Notebook on a nanobody against a DsrE family protein

The residue that stands out at this site is an arginine: a long, positively charged side chain on a helix whose neighboring contact residues are mostly small or greasy. It belongs to the target, a DsrE family protein from Pseudomonadota, and the binder is a nanobody. Structures and binding changes alike are what a computational model predicts; none of them has been observed in an experiment.

Target sequence: MGTAKTLVVLGRHDHTEAMRVAAGLTIFGHAVRLILMGGPVADTPENAVQAESLELADVEPETTVPDQGLPYLDTAALAAALATAEAVISL

Starting nanobody sequence: DVQLVESGGGSVQAGGSLRLSCAASGKILSIYSMGWFRQAPGKEREGVAAGIGGIDIKYYADSVKGRFTVSLDNAENTVYLQMNSLKPEDTALYYCAARALTRDSSGRPKVEYYWGQGTQVTVSS

Backbone model:
Amino acid sequence: MGTAKTLVVLGRHDHTEAMRVAAGLTIFGHAVRLILMGGPVADTPENAVQAESLELADVEPETTVPDQGLPYLDTAALAAALATAEAVISL
Amino acid sequence: DVQLVESGGGSVQAGGSLRLSCAASGKILSIYSMGWFRQAPGKEREGVAAGIGGIDIKYYADSVKGRFTVSLDNAENTVYLQMNSLKPEDTALYYCAARALTRDSSGRPKVEYYWGQGTQVTVSS
């Protein structure tokens, strides 16, 4: 078993599913980045569960949406994140 | 109250095959992922293979690619590991692991990690 792979999950269309999948990918010890796009994450009980799951998995979500209280990625930073990924999963 | 129960371990000669299965039981709302780890004597535990619930994403350690196949039956909360072309270096205690959505004592949904007790696989030359 080599070093953990770096995976990027993009939350384009389904933020809840993207959070769920990102947390699940950590079971094998992957370095997982979750980048939420398209708009703010809805304030729902289900998304609160996903946020807690991400915290337990040591995944800090990032966003391309300004002023969301999450680490922000502009276009250049997003491009850099994608360039370093060994795989990208878009959801 | 969630339990993972492995089965299918045993002894085979090199080149043989075994199929492991692991069923998760208890009050499980959803399986996020399930997979297999192994630990040989004197070595650290290592990830072998895993699947993600509800989506066809699978991961394999480099040492088992092409020989092992993981599958996840999301409806039965069961993960399988088909091990073909077994080698003596595959000898280990194989553990099932899961990340699953359950309810805590107050009834709130929560994601937790679960581990099985392990099943021994022994491959002799």
């Amino acid at each position: 078993m080599g070093t953990a792979k770096t995976l990027v999950v993009l939350g384009r269309h389904d933020h809840t599913e993207a959070m769920r999948v990102a947390a699940g990918l950590t079971i094998f010890g992957h370095a997982v980045r979750l980048i939420l796009m398209g708009g703010p994450v809805a304030d729902t009980p289900e998304n609160a569960v996903q946020a807690e799951s991400l915290e337990l998995a040591d995944v800090e979500p990032e966003t391309t949406v300004p002023d969301q209280g999450l680490p922000y990625l502009d276009t250049a930073a997003l491009a850099a994140a994608l360039a370093t990924a060994e795989a990208v999963i878009s959801l | 109250d969630v339990q993972l129960v492995e089965s299918g371990g045993g002894s085979v000669q090199a080149g043989g095959s075994l199929r492991l299965s692991c069923a998760a039981s208890g009050k499980i709302l959803s399986i996020y992922s399930m997979g297999w780890f192994r630990q040989a004597p004197g070595k650290e535990r290592e990830g072998v293979a895993a699947g993600i619930g509800g989506i066809d994403i699978k991961y394999y350690a480099d040492s088992v690619k092409g020989r092992f196949t993981v599958s996840l039956d999301n409806a039965e909360n069961t993960v399988y590991l088909q091990m073909n072309s077994l080698k003596p270096e595959d000898t280990a205690l194989y553990y099932c692991a899961a990340r699953a959505l359950t309810r805590d004592s107050s009834g709130r949904p929560k994601v937790e990690y679960y581990w099985g007790q392990g099943t021994q696989v022994t491959v002799s030359s």

Residues are numbered sequentially along each chain, not by an antibody scheme. The arginine is Arg20 of the target. Around it, the target offers Ala23, Gly24, Leu25, Ile27 and Phe28 on the same helical stretch, Val49, Gln50, Glu52, Ser53, Leu56 and Ala57 on a second one, and Ile89 on a strand. In the starting nanobody, Tyr32 and Ser33 of CDR1 meet Arg20, Gln50 and Gly24. From CDR2, Ile52 packs against Gly24 and Leu25, Gly53 hydrogen-bonds to Arg20 through its backbone, and Tyr59 covers Leu25 and Phe28. In CDR3, Pro109 lies on Val49, Lys110 forms a salt bridge with Glu52, and Val111 sits on Ser53. This nanobody is the first template.

The first mutant is Ser33Ala+Val111Ala. In the template, the Ser33 side chain hydrogen-bonds to the backbone of the target's Gly24 and packs on Gly24 and Ile27, while Val111 rests on Ser53. Carrying Ser33Ala+Val111Ala, the binder is predicted to form an interaction with the target that is weaker than that of the template, which stays in place. Both alanines keep the packing, but the hydrogen bond to Gly24 goes, as does the salt bridge from Lys110 to Glu52. The lost polar contacts probably matter, though the two mutations cannot be separated.

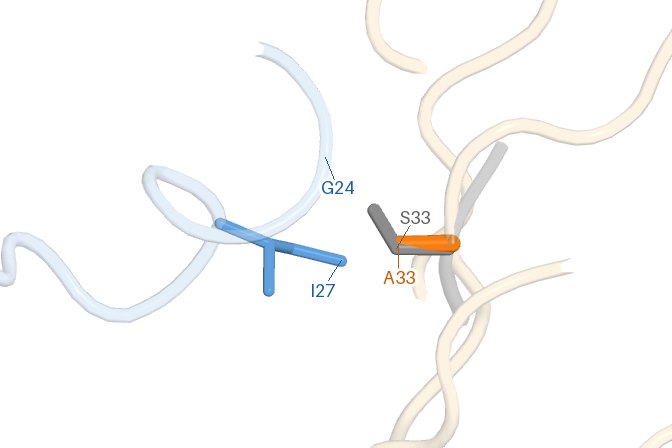
Close-up of Ser33Ala beside the target's Gly24 and Ile27, with the old side chain in gray, the new one in orange and the target's residues in blue. These views use one predicted model apiece and draw its polar contacts as dashes; the text follows the consensus of the predictions, so the two can differ.

The next mutant is Ile52His, in CDR2. Ile52 packs on the target's Gly24 and Leu25. For this binder, Ile52His is predicted to hinder binding severely, and the template is kept. The model finds no reliable placement for the histidine. A polar ring is likely a poor replacement for a greasy side chain against Leu25.

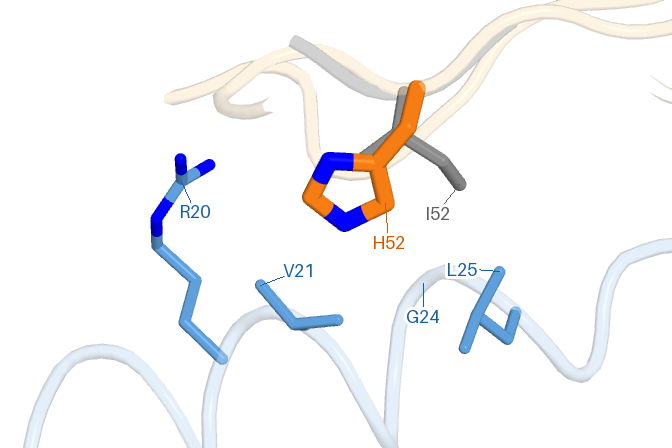
Close-up of Ile52His with the target's Arg20, Val21, Gly24 and Leu25.

Ile31Gly+Leu101Tyr changes one residue in CDR1 and one in CDR3. Both old side chains sit at the margin, Ile31 just reaching the target's Arg20 and Leu101 just reaching Val49. Against the target, Ile31Gly+Leu101Tyr is computed to make for a worse binder, so the template does not change. Neither new residue settles into a dependable position, and the contacts do not say which mutation is responsible.

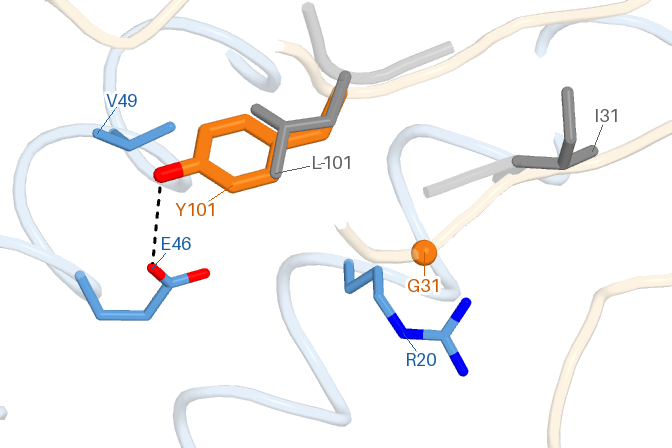
Close-up of Leu101Tyr and Ile31Gly with the target's Arg20, Glu46 and Val49.

Val111Phe returns to CDR3, where Val111 touches only the target's Ser53. Carrying Val111Phe, the binder is predicted to form an interaction with the target that is much stronger than that of the template. This mutant becomes the new template. Phe111 now packs on Ala23, Ser53, Leu56 and Ala57, and Tyr32 gains a hydrogen bond to Ser53 and packing on Ala23 and Ser53. The larger aromatic side chain probably fills space between the two helical stretches that valine leaves uncovered. Some contacts disappear, including the Gly53 backbone hydrogen bond to Arg20.

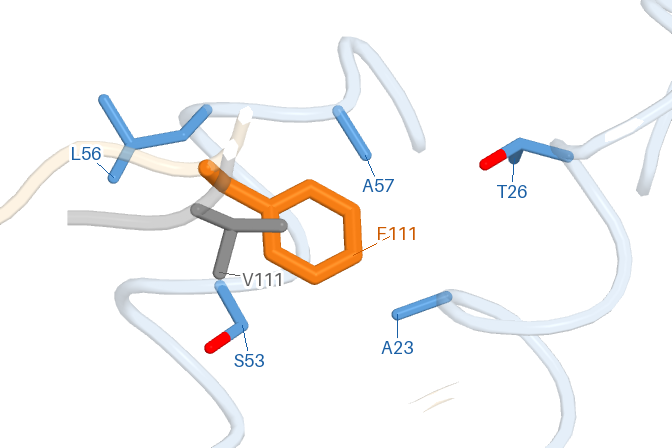
Close-up of Val111Phe, the old binder laid onto the new pose, with the target's Ala23, Thr26, Ser53, Leu56 and Ala57.

Ile52Arg+Gly54Ser is built on that template. Ile52 now packs on the target's Val21, Gly24 and Leu25, and Gly54 comes only marginally near Glu17. For this binder, Ile52Arg+Gly54Ser is predicted to hinder binding severely, and the template stands. Neither new side chain can be placed with any assurance. A charged arginine is likely unwelcome where isoleucine met Val21 and Leu25, but Gly54Ser may also contribute.

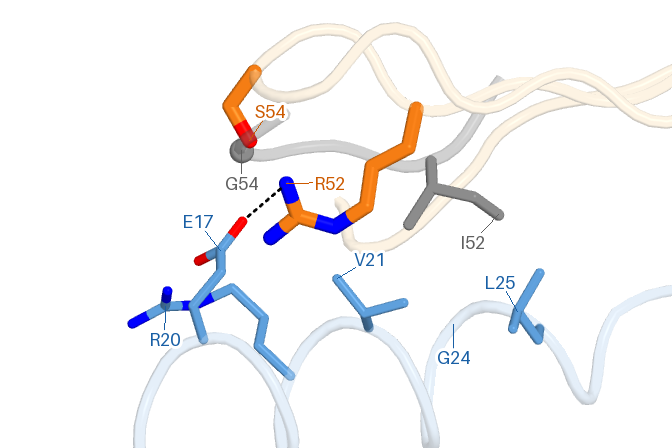
Close-up of Ile52Arg and Gly54Ser with the target's Glu17, Arg20, Val21, Gly24 and Leu25.

Tyr32Trp tests the CDR1 tyrosine by itself. Tyr32 packs on the target's Arg20, Ala23, Gln50 and Ser53, and hydrogen-bonds to Gln50 and Ser53. Against the target, Tyr32Trp is computed to make for a far worse binder, and the template remains. Trp32 packs on the same four residues, and Gly53 even regains its backbone hydrogen bond to Arg20, but both hydrogen bonds from position 32 are gone. Aromatic bulk alone apparently does not replace tyrosine's hydroxyl.

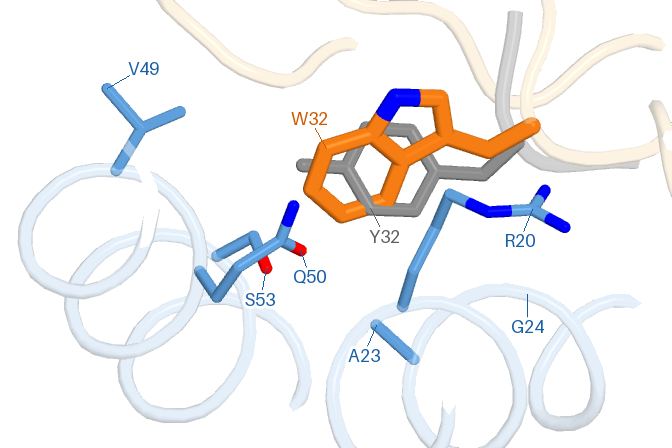
Close-up of Tyr32Trp with the target's Arg20, Ala23, Gly24, Val49, Gln50 and Ser53.

Pro109Gly+Phe111Leu alters two CDR3 positions. Pro109 packs on the target's Glu52, and Phe111 covers Ala23, Ser53, Leu56 and Ala57. Carrying Pro109Gly+Phe111Leu, the binder is predicted to form an interaction with the target that is weaker than that of the template, which is retained. Gly109 leaves only a faint contact with Leu56, and Leu111 holds Leu56 and Ala57 but not Ala23 or Ser53. The smaller contact surface is a likely cause, shared between the two mutations.

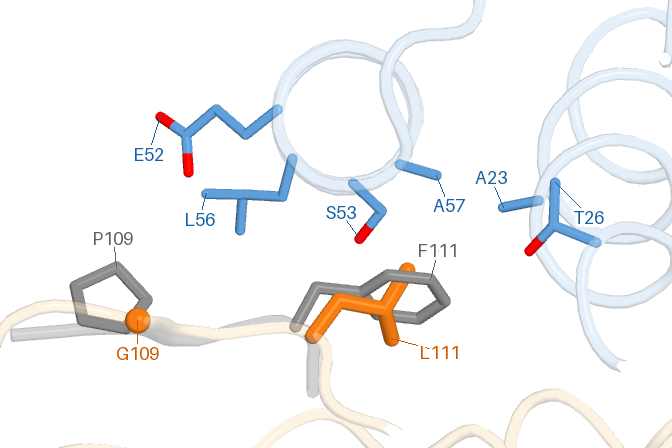
Close-up of Phe111Leu and Pro109Gly with the target's Ala23, Thr26, Glu52, Ser53, Leu56 and Ala57.

Ser33Ala+Pro109Glu joins a CDR1 mutation to one in CDR3. Ser33 hydrogen-bonds to the backbone of the target's Gly24 and packs on Gly24 and Ile27; Pro109 packs on Glu52. For this binder, Ser33Ala+Pro109Glu is predicted to hinder binding, and the template is unchanged. Ala33 keeps the packing without the hydrogen bond, while Glu109 brings a second negative charge close to Glu52. Repulsion there is a plausible part of the loss.

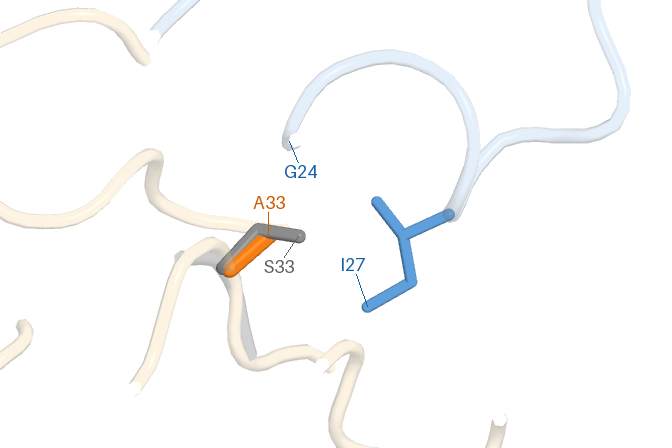
Close-up of Ser33Ala with the target's Gly24 and Ile27.

Ala98Trp+Arg99Leu modifies neighboring CDR3 residues. Ala98 makes only slight contact with the target's Ile27, whereas Arg99 hydrogen-bonds to Thr26 and packs on Ile27. Against the target, Ala98Trp+Arg99Leu is computed to make for a worse binder, and the template carries on. Trp98 finds no lasting partner on the target. Leu99 packs on Gly24 and Ile27 but cannot make the hydrogen bond to Thr26, a loss that may count here. Ile55 also loses its contacts with Glu17 and Leu91.

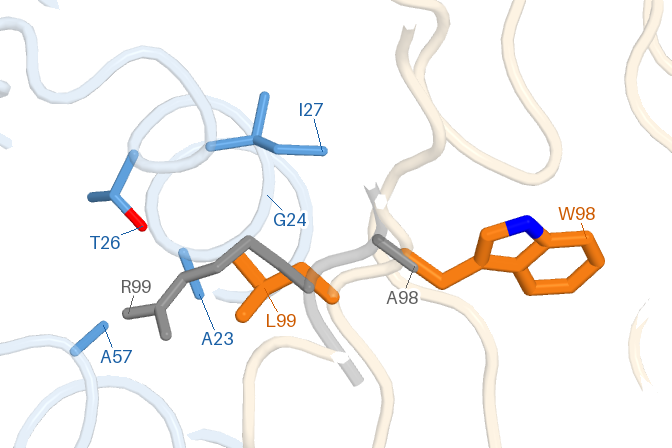
Close-up of Arg99Leu and Ala98Trp with the target's Ala23, Gly24, Thr26, Ile27 and Ala57.

Ser33Glu+Arg99Leu touches two residues that each hold a hydrogen bond: Ser33 to the backbone of the target's Gly24, and Arg99 to Thr26. Both also pack on Ile27. Carrying Ser33Glu+Arg99Leu, the binder is predicted to form an interaction with the target that is much weaker than that of the template, which stays. The positions of both new side chains are uncertain. A negative charge beside Gly24 and Ile27 is probably costly, though Arg99Leu may share the blame.

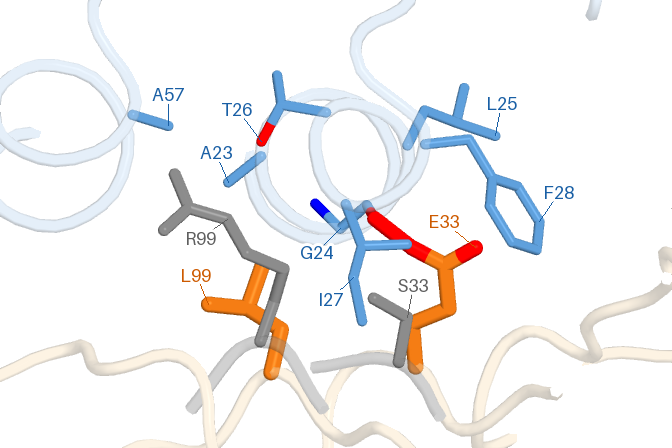
Close-up of Ser33Glu and Arg99Leu with the target's Ala23, Gly24, Leu25, Thr26, Ile27, Phe28 and Ala57.

Ile52Leu+Phe111Ala pairs a greasy swap in CDR2 with a large truncation in CDR3. Ile52 packs on the target's Val21, Gly24 and Leu25, and Phe111 on Ala23, Ser53, Leu56 and Ala57. For this binder, Ile52Leu+Phe111Ala is predicted to hinder binding severely, and the template persists. Neither replacement has a trustworthy position. Removing the phenylalanine ring likely hurts, but the contribution of leucine stays open.

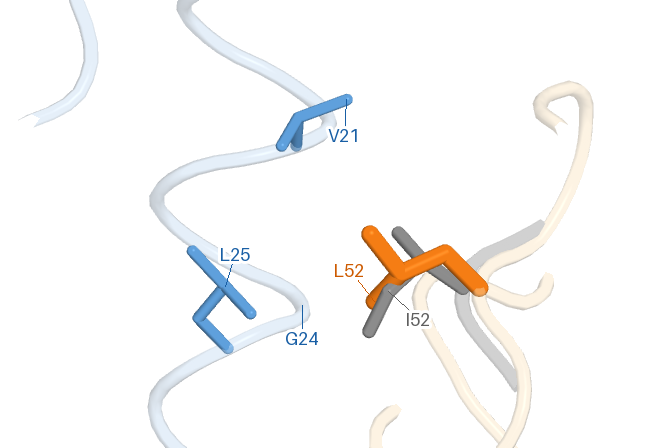
Close-up of Ile52Leu with the target's Val21, Gly24 and Leu25.

Pro109Leu+Tyr113Leu places two leucines in CDR3. Pro109 packs on the target's Glu52; Tyr113 packs on Ile27 and hydrogen-bonds to the backbone of Thr26. Against the target, Pro109Leu+Tyr113Leu is computed to make for a better binder, and this mutant becomes the template. Leu109 still packs on Glu52 and Leu113 on Ile27, while the hydrogen bond to Thr26 is lost. These contacts do not explain the gain, nor do they show which leucine brings it.

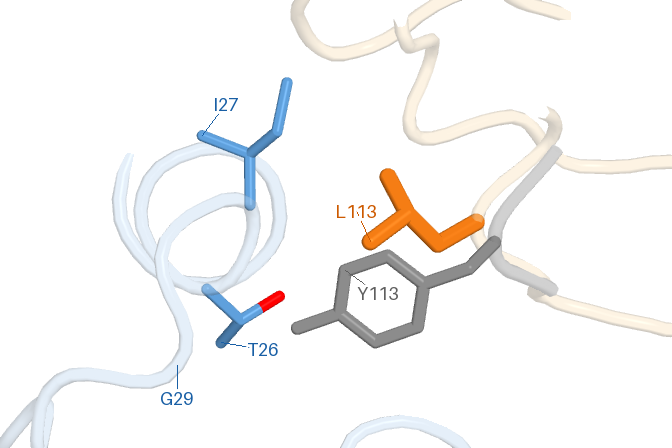
Close-up of Tyr113Leu with the target's Thr26, Ile27 and Gly29.

Ile52Val+Phe111Ala works from the new template. Ile52 packs on the target's Val21 and Leu25, and Phe111 on Ala23, Ser53, Leu56 and Ala57. Carrying Ile52Val+Phe111Ala, the binder is predicted to form an interaction with the target that is weaker than that of the template, which is kept. Val52 holds both of isoleucine's contacts, but Ala111 reaches only Ser53 and Leu56, and Tyr32 no longer packs on Gln50. The shrunken side chain at 111 is the likelier cause.

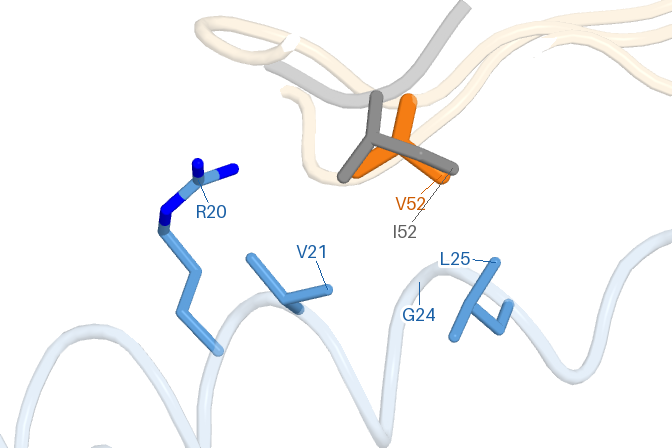
Close-up of Ile52Val with the target's Arg20, Val21, Gly24 and Leu25.

Gly53Ala+Tyr59Gly changes two CDR2 residues. Gly53 is only loosely in touch with the target's Arg20, and Tyr59 packs on Phe28. For this binder, Gly53Ala+Tyr59Gly is predicted to help binding, and it is carried forward as the template. Ala53 now makes a backbone hydrogen bond to Arg20, Gly59 merely grazes Met1 and Phe28, and Ala50 gains packing on Ile27. Alanine is less flexible than glycine and may steady that hydrogen bond, but the two mutations come together and neither can be credited alone.

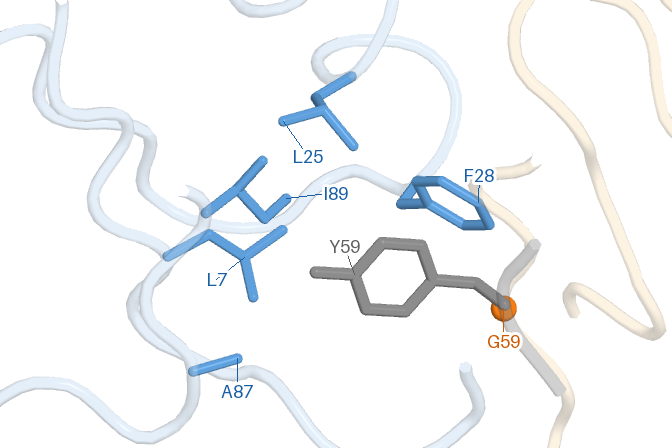
Close-up of Tyr59Gly with the target's Leu7, Leu25, Phe28, Ala87 and Ile89.

Ala53Val+Phe111Val enlarges one side chain and shrinks another. Ala53 hydrogen-bonds to the target's Arg20 through its backbone, and Phe111 packs on Ala23, Ser53, Leu56 and Ala57. Against the target, Ala53Val+Phe111Val is computed to make for a far worse binder, leaving the template as it was. Val53 keeps the hydrogen bond, but Val111 loses Ala23 and Ala57, and Tyr32 loses its packing on Gln50. The reduced coverage by residue 111 probably accounts for part of this.

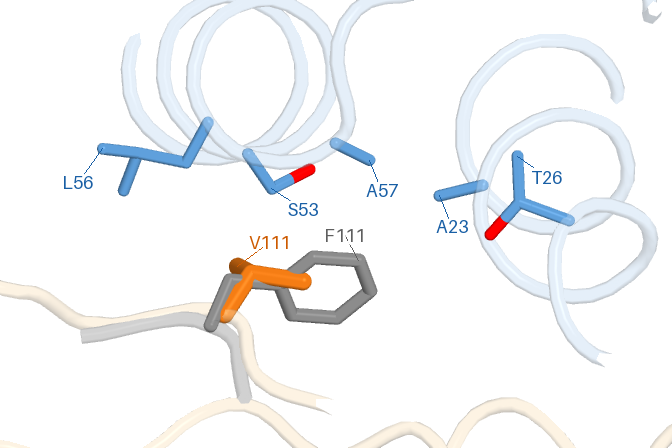
Close-up of Phe111Val with the target's Ala23, Thr26, Ser53, Leu56 and Ala57.

Gly35Tyr+Ala53Ile adds bulk in CDR1 and CDR2. Gly35 lies just within reach of the target's Ile27, and Ala53 holds the backbone hydrogen bond to Arg20. Carrying Gly35Tyr+Ala53Ile, the binder is predicted to form an interaction with the target that is much weaker than that of the template, which remains. The model cannot settle either new side chain. Crowding is a reasonable guess, particularly where a tyrosine replaces a glycine.

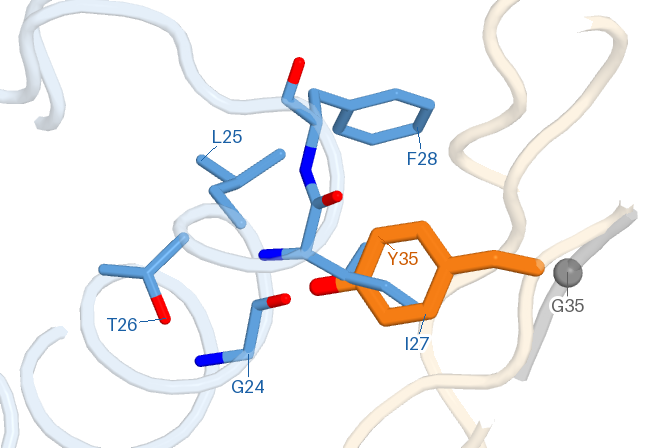
Close-up of Gly35Tyr, the variant laid onto the earlier design's pose, with the target's Gly24, Leu25, Thr26, Ile27 and Phe28.

Tyr32Asn+Ser33Trp changes adjacent CDR1 residues. Tyr32 packs on the target's Arg20, Ala23, Gly24, Gln50 and Ser53 and hydrogen-bonds to Gln50 and Ser53; Ser33 hydrogen-bonds to the backbone of Gly24. For this binder, Tyr32Asn+Ser33Trp is predicted to hinder binding severely, and the template holds. The whole binder shifts on the target. Asn32 now contacts only Arg20, Trp33 packs only on Ile27, and Arg99 loses its hydrogen bond to Thr26. Bulky tryptophan in serine's place may force the shift, but the pair cannot be untangled.

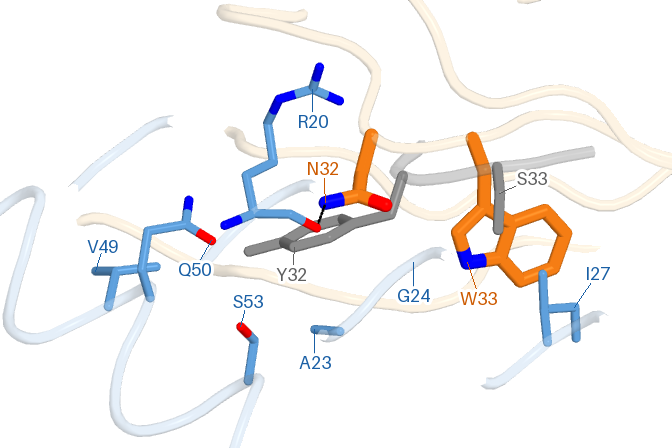
Close-up of Tyr32Asn and Ser33Trp with the target's Arg20, Ala23, Gly24, Ile27, Val49, Gln50 and Ser53.

Ser33Ile+Ala53Trp puts larger greasy groups in CDR1 and CDR2. Ser33 hydrogen-bonds to the backbone of the target's Gly24 and packs on Gly24 and Ile27; Ala53 hydrogen-bonds to Arg20 through its backbone. Against the target, Ser33Ile+Ala53Trp is computed to make for a far worse binder, so the template is retained. Ile33 keeps its packing but not the hydrogen bond, while Trp53 keeps its own. Ala50 leaves Ile27, and Ile57 leaves Ile89, perhaps because the added bulk disturbs the fit.

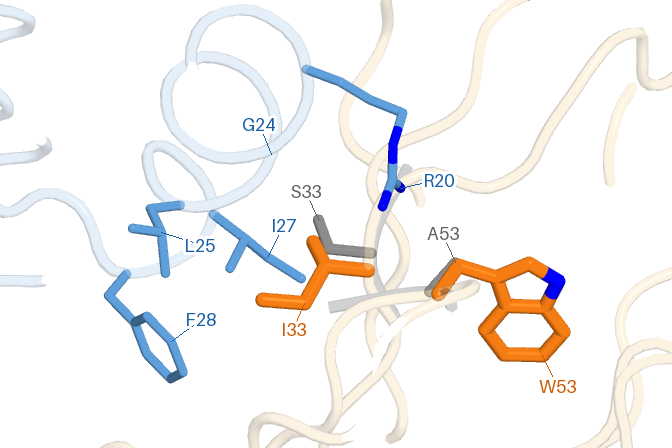
Close-up of Ser33Ile and Ala53Trp with the target's Arg20, Gly24, Leu25, Ile27 and Phe28.

Tyr32Met is a single mutation in CDR1. Tyr32 packs on the target's Arg20, Ala23, Gly24, Gln50 and Ser53 and hydrogen-bonds to Gln50 and Ser53. Carrying Tyr32Met, the binder is predicted to form an interaction with the target that is much weaker than that of the template. Met32 packs on Arg20 alone. Methionine has neither an aromatic ring nor a hydroxyl, which fits the loss of both packing and hydrogen bonds.

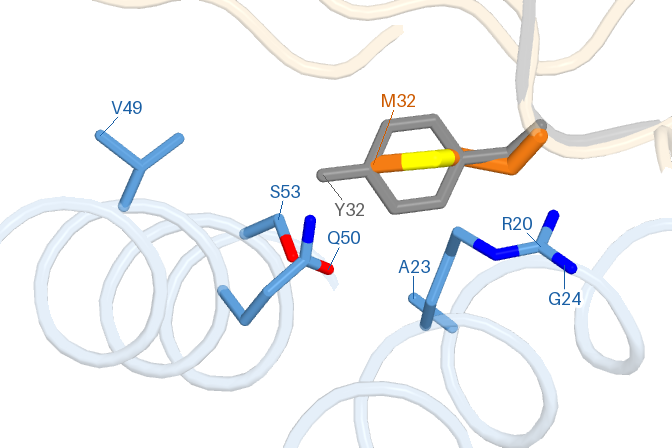
Close-up of Tyr32Met with the target's Arg20, Ala23, Gly24, Val49, Gln50 and Ser53.

The best design is therefore the last template, which carries Gly53Ala, Tyr59Gly, Pro109Leu, Val111Phe and Tyr113Leu and is predicted to bind far better than the starting nanobody.

Final nanobody sequence: DVQLVESGGGSVQAGGSLRLSCAASGKILSIYSMGWFRQAPGKEREGVAAGIAGIDIKGYADSVKGRFTVSLDNAENTVYLQMNSLKPEDTALYYCAARALTRDSSGRLKFELYWGQGTQVTVSS

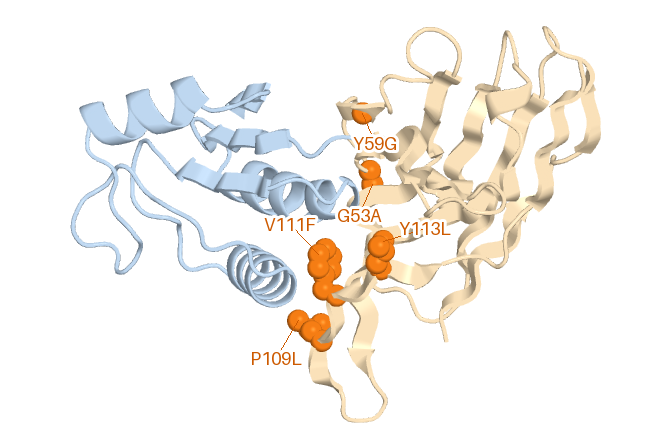
The whole final complex, with the target in pale blue, the binder in pale orange and the side chains that differ from the start shown as orange spheres.

What this target wants from a binder, as far as the predictions go, is an aromatic anchor at each of two positions. At 111 they favor phenylalanine over valine, packed on the target's Ala23, Ser53, Leu56 and Ala57; the smaller residues tried there later all appear in weaker pairs. At 32 they favor tyrosine, which combines packing with hydrogen bonds to Gln50 and Ser53. Tryptophan and methionine each fail alone in the model.

Position 33 seems to need a small side chain that can hydrogen-bond to the backbone of Gly24, although every mutation there arrives with a partner. Position 52 favors isoleucine against Val21, Gly24 and Leu25. Histidine alone is predicted to be very harmful, arginine fares badly in a pair, and valine keeps the contacts but is never tested alone. At 53, alanine belongs to a better pair, while valine, isoleucine and tryptophan all sit in far worse ones, so small looks safer. At 99, arginine's hydrogen bond to Thr26 looks worth keeping, since leucine appears only in weaker pairs. Leucines at 109 and 113 are favored together, and a negative charge at 109, near Glu52, is best avoided.